Q: The target is a bacterial HEPN domain-containing protein.

Target sequence: MSPHTYQQWLAVAKQRASDAEAISKHQPQSVGSVYLAGYAIECSLKALLHRQGRPFPQHGNEGHNLKGLWEASGFRLCDLQDTKGIQTFFLQEWNTAWRYETTIPSNPGLAIADLMQGAKLLTGKIQTAVRRRPKRR

Starting minibinder: QSLYDFDSMSAEELMELFYAAYFVGEMSDAEFRQIARRLGLPGDDDDDEEYDLDELDEEDERELRRYLRRIERRARRRRRQ

A model of the two together, with the target as the first chain:
């Protein structure tokens, strides 16, 4: 059963971020860390959508489409100050199939540490938006 | 050697970094609650108050900037262990 409140979505997101950071500290080259960081972003976006009262995909690959969730939340890619393209790459290319990978598919040479930093910054943008409490439903 | 140019960051960017740092475990829950409360920022477990981030005054922005510098230095030390 999926989370029922935006706070529960945020709690899941925070746990995935903590898991990802723990892996990154001890295995800095692990794709597993950025795989879990992708779920931290996904769950943060679902928290935002839930708080906004907006629908989001409940099933299938669409529920894991970070770019789709980003846009459904009212963000645009041009809202990112993403000079290295790291956050944009993460939103566009992160995929649940990364659970089967030892290297990041289609990676234009981005380091795992840079992707973890990009994920951190993405969660910050989303977390700020969640906490602004735009309106009641 | 900071990852961020703290002096050029807007209040919005500083707040984004504050929540990011909390989320990835660079500050404890107690630290997060203390600083959020002191600066009038929304915390984790609440909730029903509407916040206007455009209202962070210059003194609070300066304090947040100082705090985030300290957090980044602490996080760098911890990664070297």
């Amino acid at each position: 059963m999926s989370p029922h409140t935006y706070q529960q979505w945020l709690a899941v997101a925070k746990q995935r971020a903590s898991d990802a950071e723990a892996i990154s500290k001890h295995q800095p080259q692990s794709v597993g860390s950025v795989y879990l960081a992708g779920y931290a972003i996904e769950c943060s976006l679902k928290a935002l959508l839930h708080r906004q009262g907006r629908p989001f995909p409940q099933h299938g690959n669409e529920g894991h489409n970070l770019k789709g969730l980003w846009e459904a939340s009212g963000f645009r890619l041009c809202d990112l100050q993403d000079t290295k393209g790291i956050q944009t790459f993460f939103l566009q290319e992160w995929n649940t199939a990364w659970r089967y990978e030892t290297t990041i598919p289609s990676n234009p040479g981005l380091a795992i540490a840079d992707l973890m930093q990009g994920a951190k910054l993405l969660t910050g943008k989303i977390q700020t938006a969640v906490r602004r409490r735009p309106k009641r439903r | 050697q900071s990852l961020y140019d703290f002096d050029s960051m807007s209040a919005e960017e500083l707040m984004e970094l504050f929540y990011a740092a909390y989320f990835v475990g660079e500050m404890s829950d107690a630290e997060f609650r203390q600083i959020a409360r002191r600066l009038g920022l929304p915390g984790d477990d609440d909730d029903d108050e509407e916040y206007d981030l455009d209202e962070l005054d210059e003194e609070d922005e300066r304090e947040l900037r100082r705090y985030l510098r300290r957090i980044e230095r602490r996080a760098r030390r911890r990664r070297r262990q």

A: All structures and binding effects here are computational predictions, with no experimental measurements behind them.

Q: What happens in the first trial, with Leu3Lys/Tyr19Phe/Ala21Phe/Asp44Asn in the binder?

A: Predicted affinity decreases, so the starting sequence remains the working design. Phe19 keeps tyrosine's packing against target Gln127, Thr128 and Arg131, and Phe21 settles against target Lys120. Neutral Asn44 loses the salt bridge to target Arg131, though binder Asp45 takes it up, and binder Tyr4 loses its hydrogen bond to Lys120. No single mutation can be blamed.

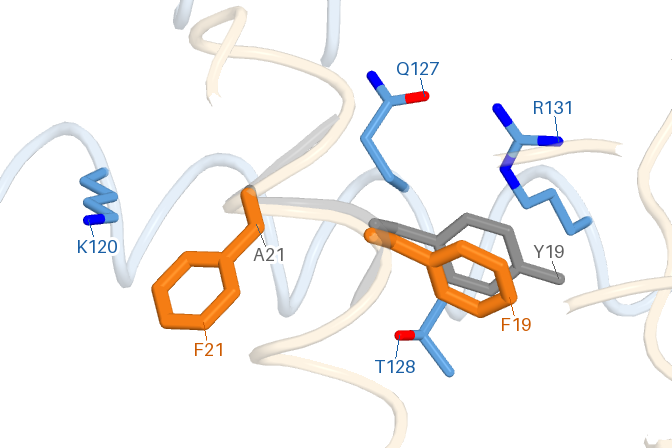
Tyr19Phe and Ala21Phe near target Lys120, Gln127, Thr128 and Arg131, with old side chains gray, new ones orange and target residues blue. Here and below, any dashes link polar atoms that lie close in one sampled model; the discussion ignores those that don't recur across predictions.

Q: What about Tyr51Phe?

A: Computed binding is about the same, and the mutation is not kept. This loop tyrosine only grazes target Arg131 and Arg132, and phenylalanine still brushes Arg132, so the hydroxyl seems to contribute little.

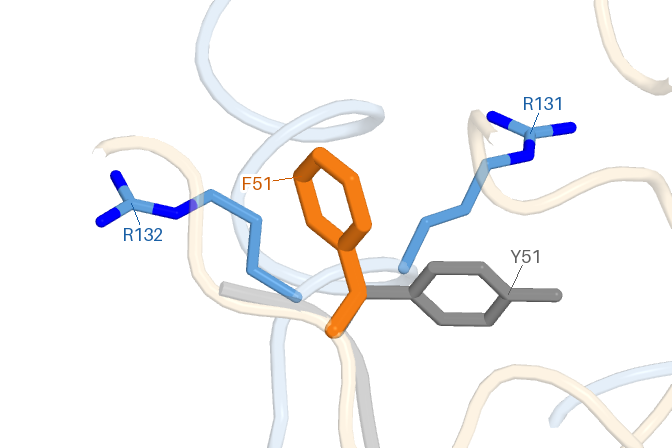
Tyr51Phe beside target Arg131 and Arg132.

Q: How does Leu17His/Tyr22Gln/Gly43Ala/Glu50Gln fare?

A: It is far less likely to bind, by the model, and is dropped. In the working design, binder Tyr22 rests against target Lys14, while the other three positions make only glancing contact. The variant cannot be placed reliably on the target, so there are no new contacts to explain the decline.

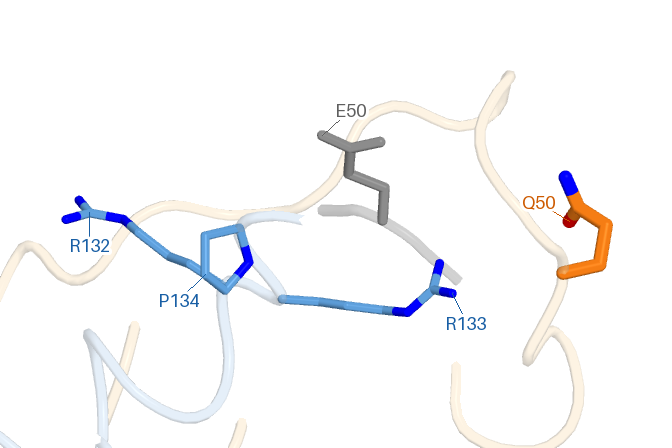
Glu50Gln laid onto the earlier design's pose, near target Arg132, Arg133 and Pro134.

Q: And Glu16Ile, in the binder's first helix?

A: The modelled interaction gets weaker, so Glu16 stays. Glutamate lies against target Gly124, Lys125 and Thr128 and forms a salt bridge with Lys125. Isoleucine still touches Gly124 and Lys125 but gives up the charge pairing and the Thr128 contact; binder Tyr4 also loses its bond to target Lys120. The site probably suits a side chain that both packs and carries a negative charge.

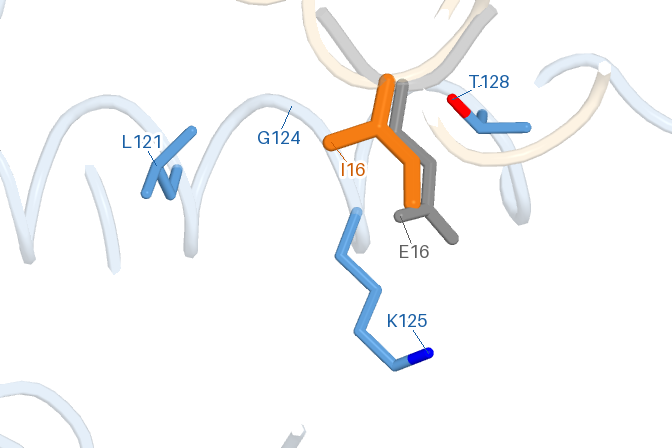
Glu16Ile with target Leu121, Gly124, Lys125 and Thr128.

Q: What does Asp47Thr do?

A: Predicted affinity hardly moves, and the working design stands. The backbone hydrogen bond from this loop position to target Arg51 gives way to light contact with Arg51 and Gln7. Binder Asp48 gains a salt bridge to target Arg133, which may compensate.

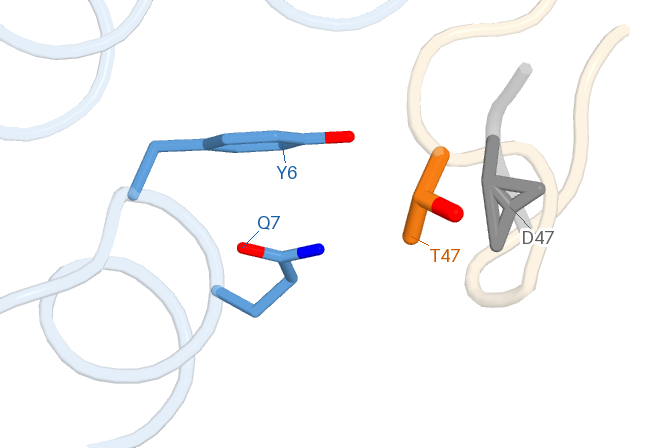
Asp47Thr near target Tyr6 and Gln7.

Q: How about Glu12Phe?

A: The two designs are roughly level by the score, so Glu12 remains. Its salt bridge with target Arg132 is exchanged for ring packing on target Thr128, apparently an even trade.

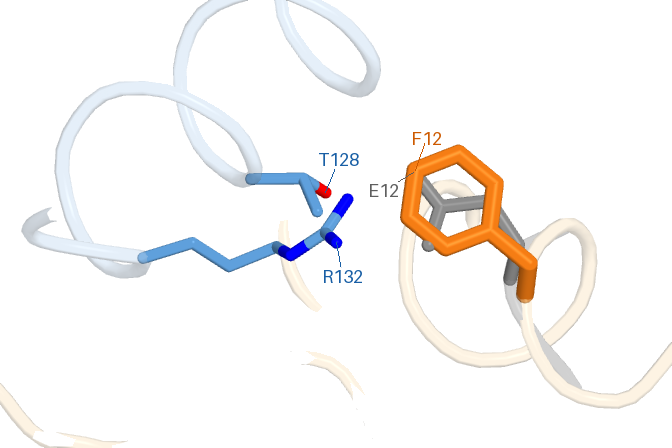
Glu12Phe with target Thr128 and Arg132.

Q: What follows from Leu17Ala?

A: Computed binding is essentially unchanged, and the mutation is left behind. Leucine only skims target Lys120, and alanine makes no lasting contact. Binder Tyr4 swaps its hydrogen bonds to target Gln117 and Lys120 for packing on target Leu121, joined by binder Leu3, which suggests that this end of the binder can settle in more than one way.

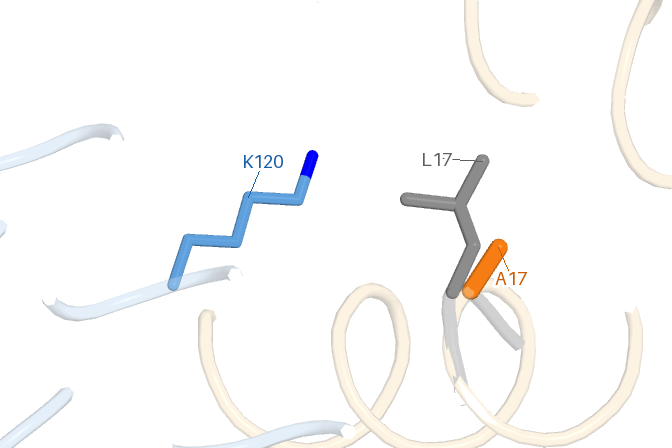
Leu17Ala near target Lys120.

Q: What about Tyr22Phe/Gly43Leu/Glu50Leu/Leu53Phe?

A: The modelled interaction is about as strong as before, and none is adopted. Phe22 and Phe53 preserve the packing on target Lys14 and Arg132, respectively. Leu43 finds no stable partner, while Leu50 lies against target Arg133, which glutamate only brushed. The added hydrophobic bulk brings no net gain.

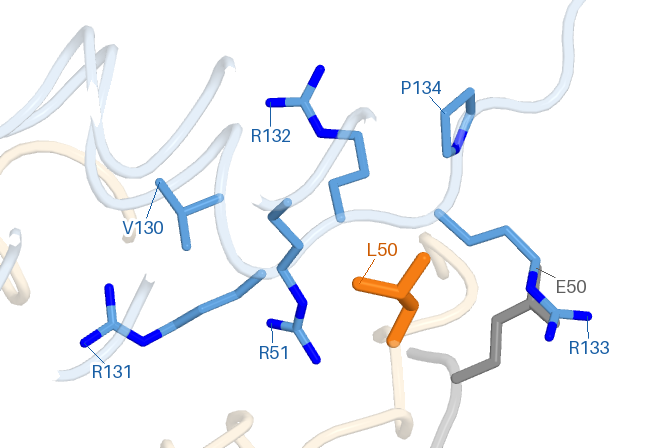
Glu50Leu beside target Arg51 and the stretch from Val130 to Pro134.

Q: And Met15Asn/Tyr19His/Phe23Thr/Asp47Gln?

A: It is about as likely to bind, by the model, so the working design holds. Phe23 had nestled among target Ala13, Lys14, Ala17, Thr123 and Gln127; the smaller threonine reaches only Gln127, but hydrogen-bonds to it. Asn15 and His19 both hydrogen-bond to target Thr128, while Gln47 loses the link to target Arg51. The new polar contacts may offset the lost packing.

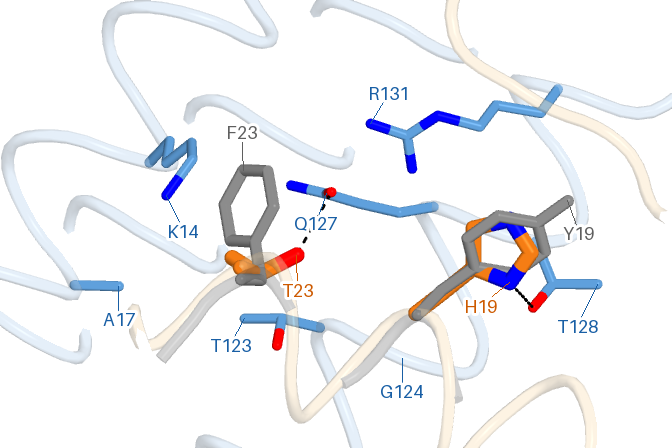
Phe23Thr and Tyr19His with target Lys14, Ala17, Thr123, Gln127, Thr128 and Arg131.

Q: What comes of Phe23Tyr/Val24Ala/Gly25Asn/Asp47Pro?

A: Predicted affinity increases, and this becomes the working design. Tyr23 keeps phenylalanine's packing and adds a hydrogen bond to target Gln127. Ala24, though smaller than valine, still touches target Glu21 and Lys120. Where glycine had no partner, Asn25 hydrogen-bonds to the side chain and backbone of target Ser18. Pro47 trades the bond to target Arg51 for a backbone bond to target Tyr6 and packing on Gln7, and binder Asp48 bonds to both. Adding polar contacts while preserving packing plausibly helps, but the four mutations share the credit.

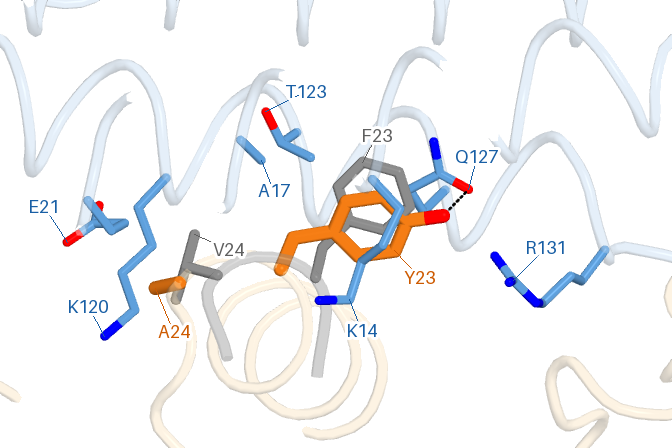
Phe23Tyr and Val24Ala with target Lys14, Ala17, Glu21, Lys120, Thr123 and Gln127.

Q: From there, what does Glu12Ala/Ala24Ile/Glu26Pro/Tyr51Trp do?

A: Computed binding goes down sharply, and the variant is discarded. No trustworthy pose emerges, so the cause is uncertain. The mutations remove the acids that pair Glu12 with target Arg132 and Glu26 with target Lys120. They also add bulk at position 24, next to target Glu21 and Lys120, and at position 51, whose backbone now bonds to those of target Arg131 and Arg133.

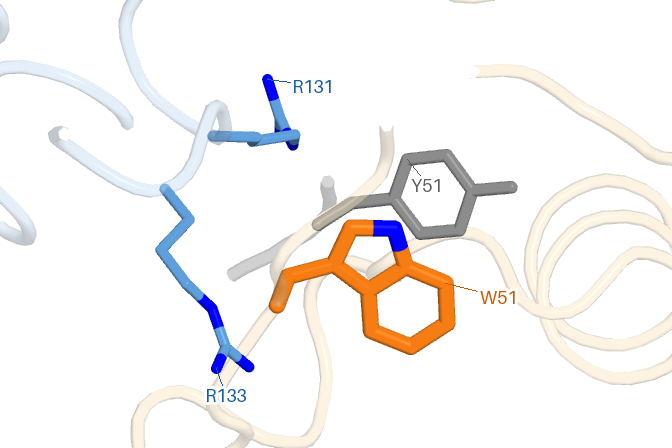
Tyr51Trp laid onto the earlier design's pose, beside target Arg131 and Arg133.

Q: What about Tyr23Asp alone?

A: The modelled interaction gets much weaker, so Tyr23 stays. Aspartate keeps a hydrogen bond to target Gln127 and touches Lys14, but loses the packing on Ala13, Ala17, Thr123 and Gln127. Binder Tyr19 also slips off Gln127. Threonine was tolerated here alongside other mutations, so size may be only part of the story: a charge probably sits poorly on this partly nonpolar patch.

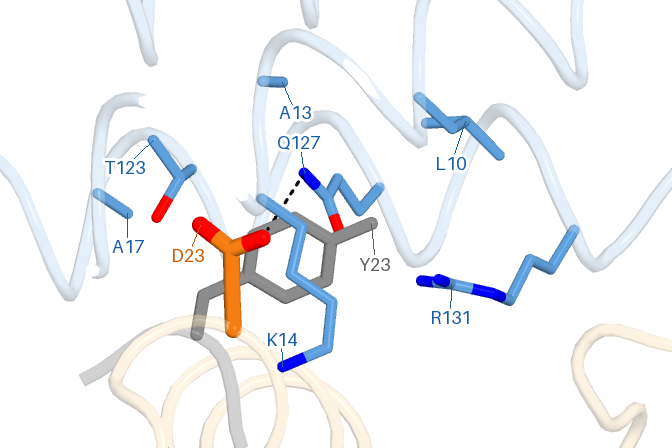
Tyr23Asp with target Leu10, Ala13, Lys14, Ala17, Thr123 and Gln127.

Q: And Asp57Thr?

A: Predicted affinity stays about level, and the mutation is not retained. Neither side chain holds on to the target. Nearby, binder Glu50 gains a salt bridge to target Arg133 and binder Tyr51 packs on target Thr128 and Arg131, without evident benefit.

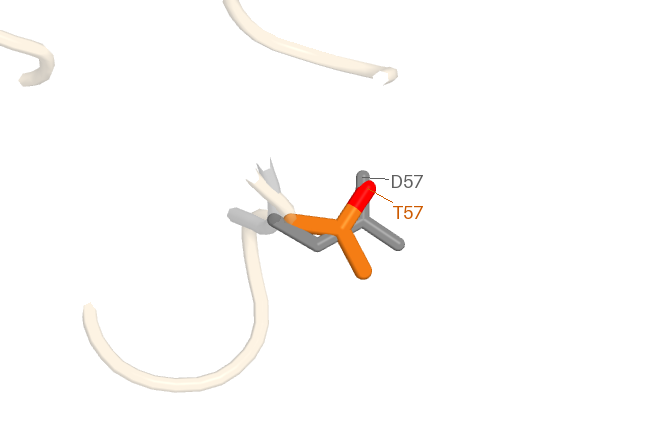
Asp57Thr, with no target residue close enough to be drawn.

Q: How does Asn25Val/Asp48Ser/Glu50Asp/Leu53Phe compare?

A: It is inferior by the score and is set aside. Val25 touches target Ser18 and Glu21 but cannot make asparagine's side-chain hydrogen bonds. Ser48 exchanges the bonds to target Tyr6 and Gln7 for a backbone bond to target Arg51. The shorter Asp50 loses glutamate's salt bridge to Arg51 and most of its contact with target Arg133, while Phe53 stays on target Arg132. The lost polar contacts are a likely cause, though none is isolated.

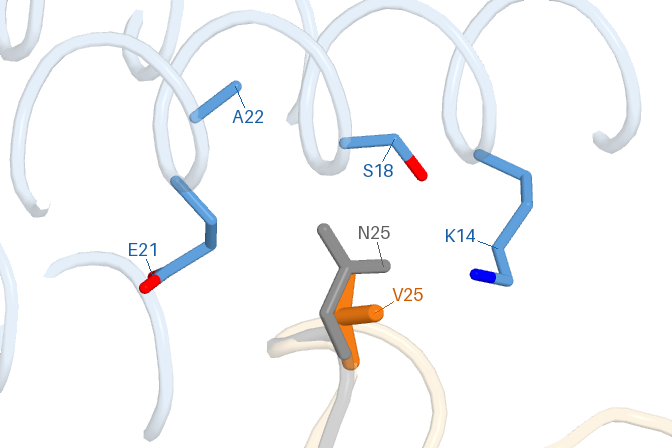
Asn25Val with target Lys14, Ser18, Glu21 and Ala22.

Q: What happens with Leu3Phe/Glu12Met/Ala24Val/Leu53Ala?

A: Predicted affinity decreases greatly, leaving the working design as it is. Phe3 loses leucine's faint contact with target Gln117. Met12 and Ala53 both touch target Arg132, but the salt bridge from position 12 is gone. Val24 keeps target Lys120 and loses Glu21, while binder Tyr23 comes off target Ala17 and binder Tyr19 off target Gln127. The helix may sit less snugly, yet the starting design accommodated Val24 and tolerated losing Glu12, so the contacts do not fully explain the drop.

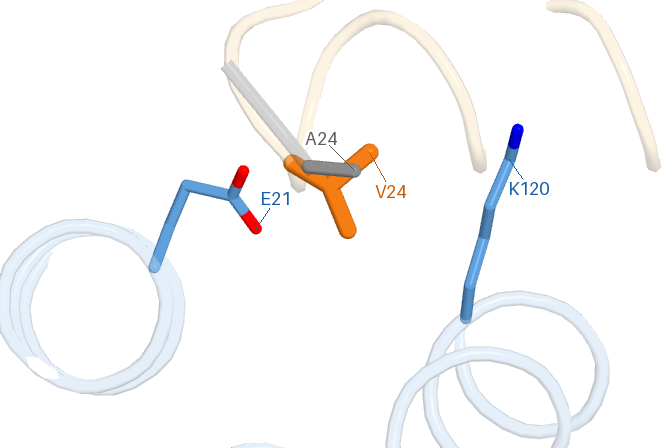
Ala24Val with target Glu21 and Lys120.

Q: What about Glu13Asp?

A: Computed binding shows no real change, so Glu13 is kept. The shorter acid loses the hydrogen bond to target Gln81, while binder Glu50 gains a salt bridge to target Arg133. The Gln81 bond seems either minor or easily offset.

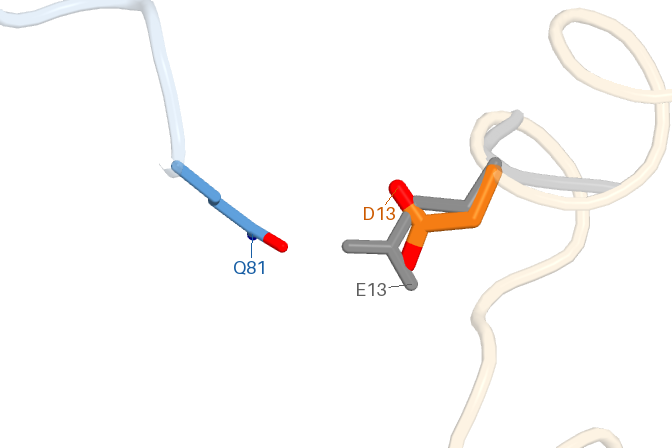
Glu13Asp near target Gln81.

Q: And Glu50Trp?

A: The modelled interaction gets stronger, and this becomes the working design. Glutamate formed a salt bridge with target Arg51 and touched Arg133; tryptophan spreads across Arg51, Arg131, Arg132, Arg133 and Pro134. Binder Glu49 gains a backbone bond to Arg51, while binder Pro47 and Asp48 lose theirs to target Tyr6. A broad aromatic ring can lie against proline and arginine side chains and attract the arginines' positive charge, which probably outweighs the lost salt bridge.

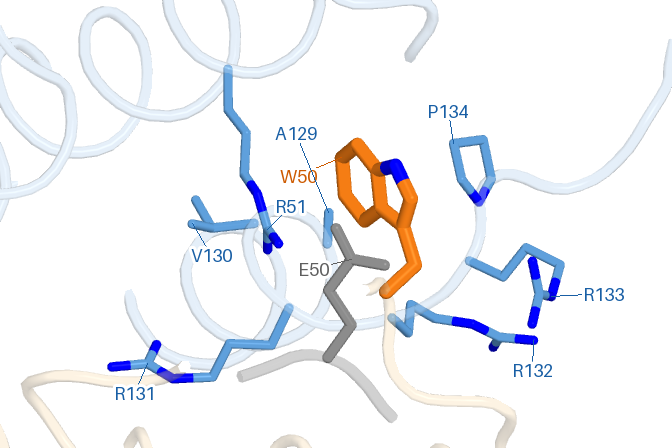
Glu50Trp with target Arg51 and the stretch from Ala129 to Pro134.

Q: Which design is best overall?

A: The one carrying Phe23Tyr/Val24Ala/Gly25Asn/Asp47Pro/Glu50Trp. Its predicted affinity is higher than the starting design's, and its interface is modelled with confidence.

Final sequence: QSLYDFDSMSAEELMELFYAAYYANEMSDAEFRQIARRLGLPGDDDPDEWYDLDELDEEDERELRRYLRRIERRARRRRRQ

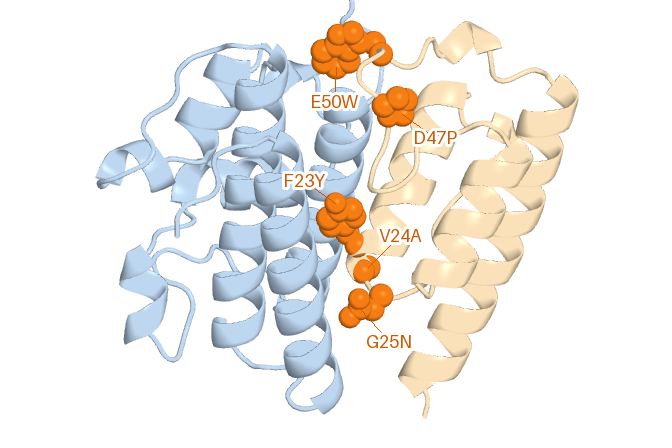
The whole final complex, with the target pale blue, the binder pale orange and side chains that differ from the start as orange spheres.

Q: What does this target want from a binder?

A: The predictions favor a helix lying across the target's helical face, with a loop covering its arginine-rich tail. On the helix, they favor tyrosine at binder position 23, packing around target Ala13, Ala17 and Thr123 and bonding to Gln127, flanked by rings at 19 and 22. Glutamate at 16 pairs with target Lys125, and Glu26 with Lys120. A small residue at 24 and asparagine at 25, bonding to target Ser18, are favored as part of a group.

In the loop, they favor tryptophan at binder position 50, against target Arg51 and Arg131 through Pro134, with the backbone of position 51 bonded alongside. Binder positions 12, 13, 17, 47 and 57 each tolerate the single mutation tried.

The clearest things to avoid are aspartate at 23 and a hydrophobic replacement such as isoleucine at 16. More tentatively, the predictions disfavor enlarging Ala24 or stripping several polar contacts at once.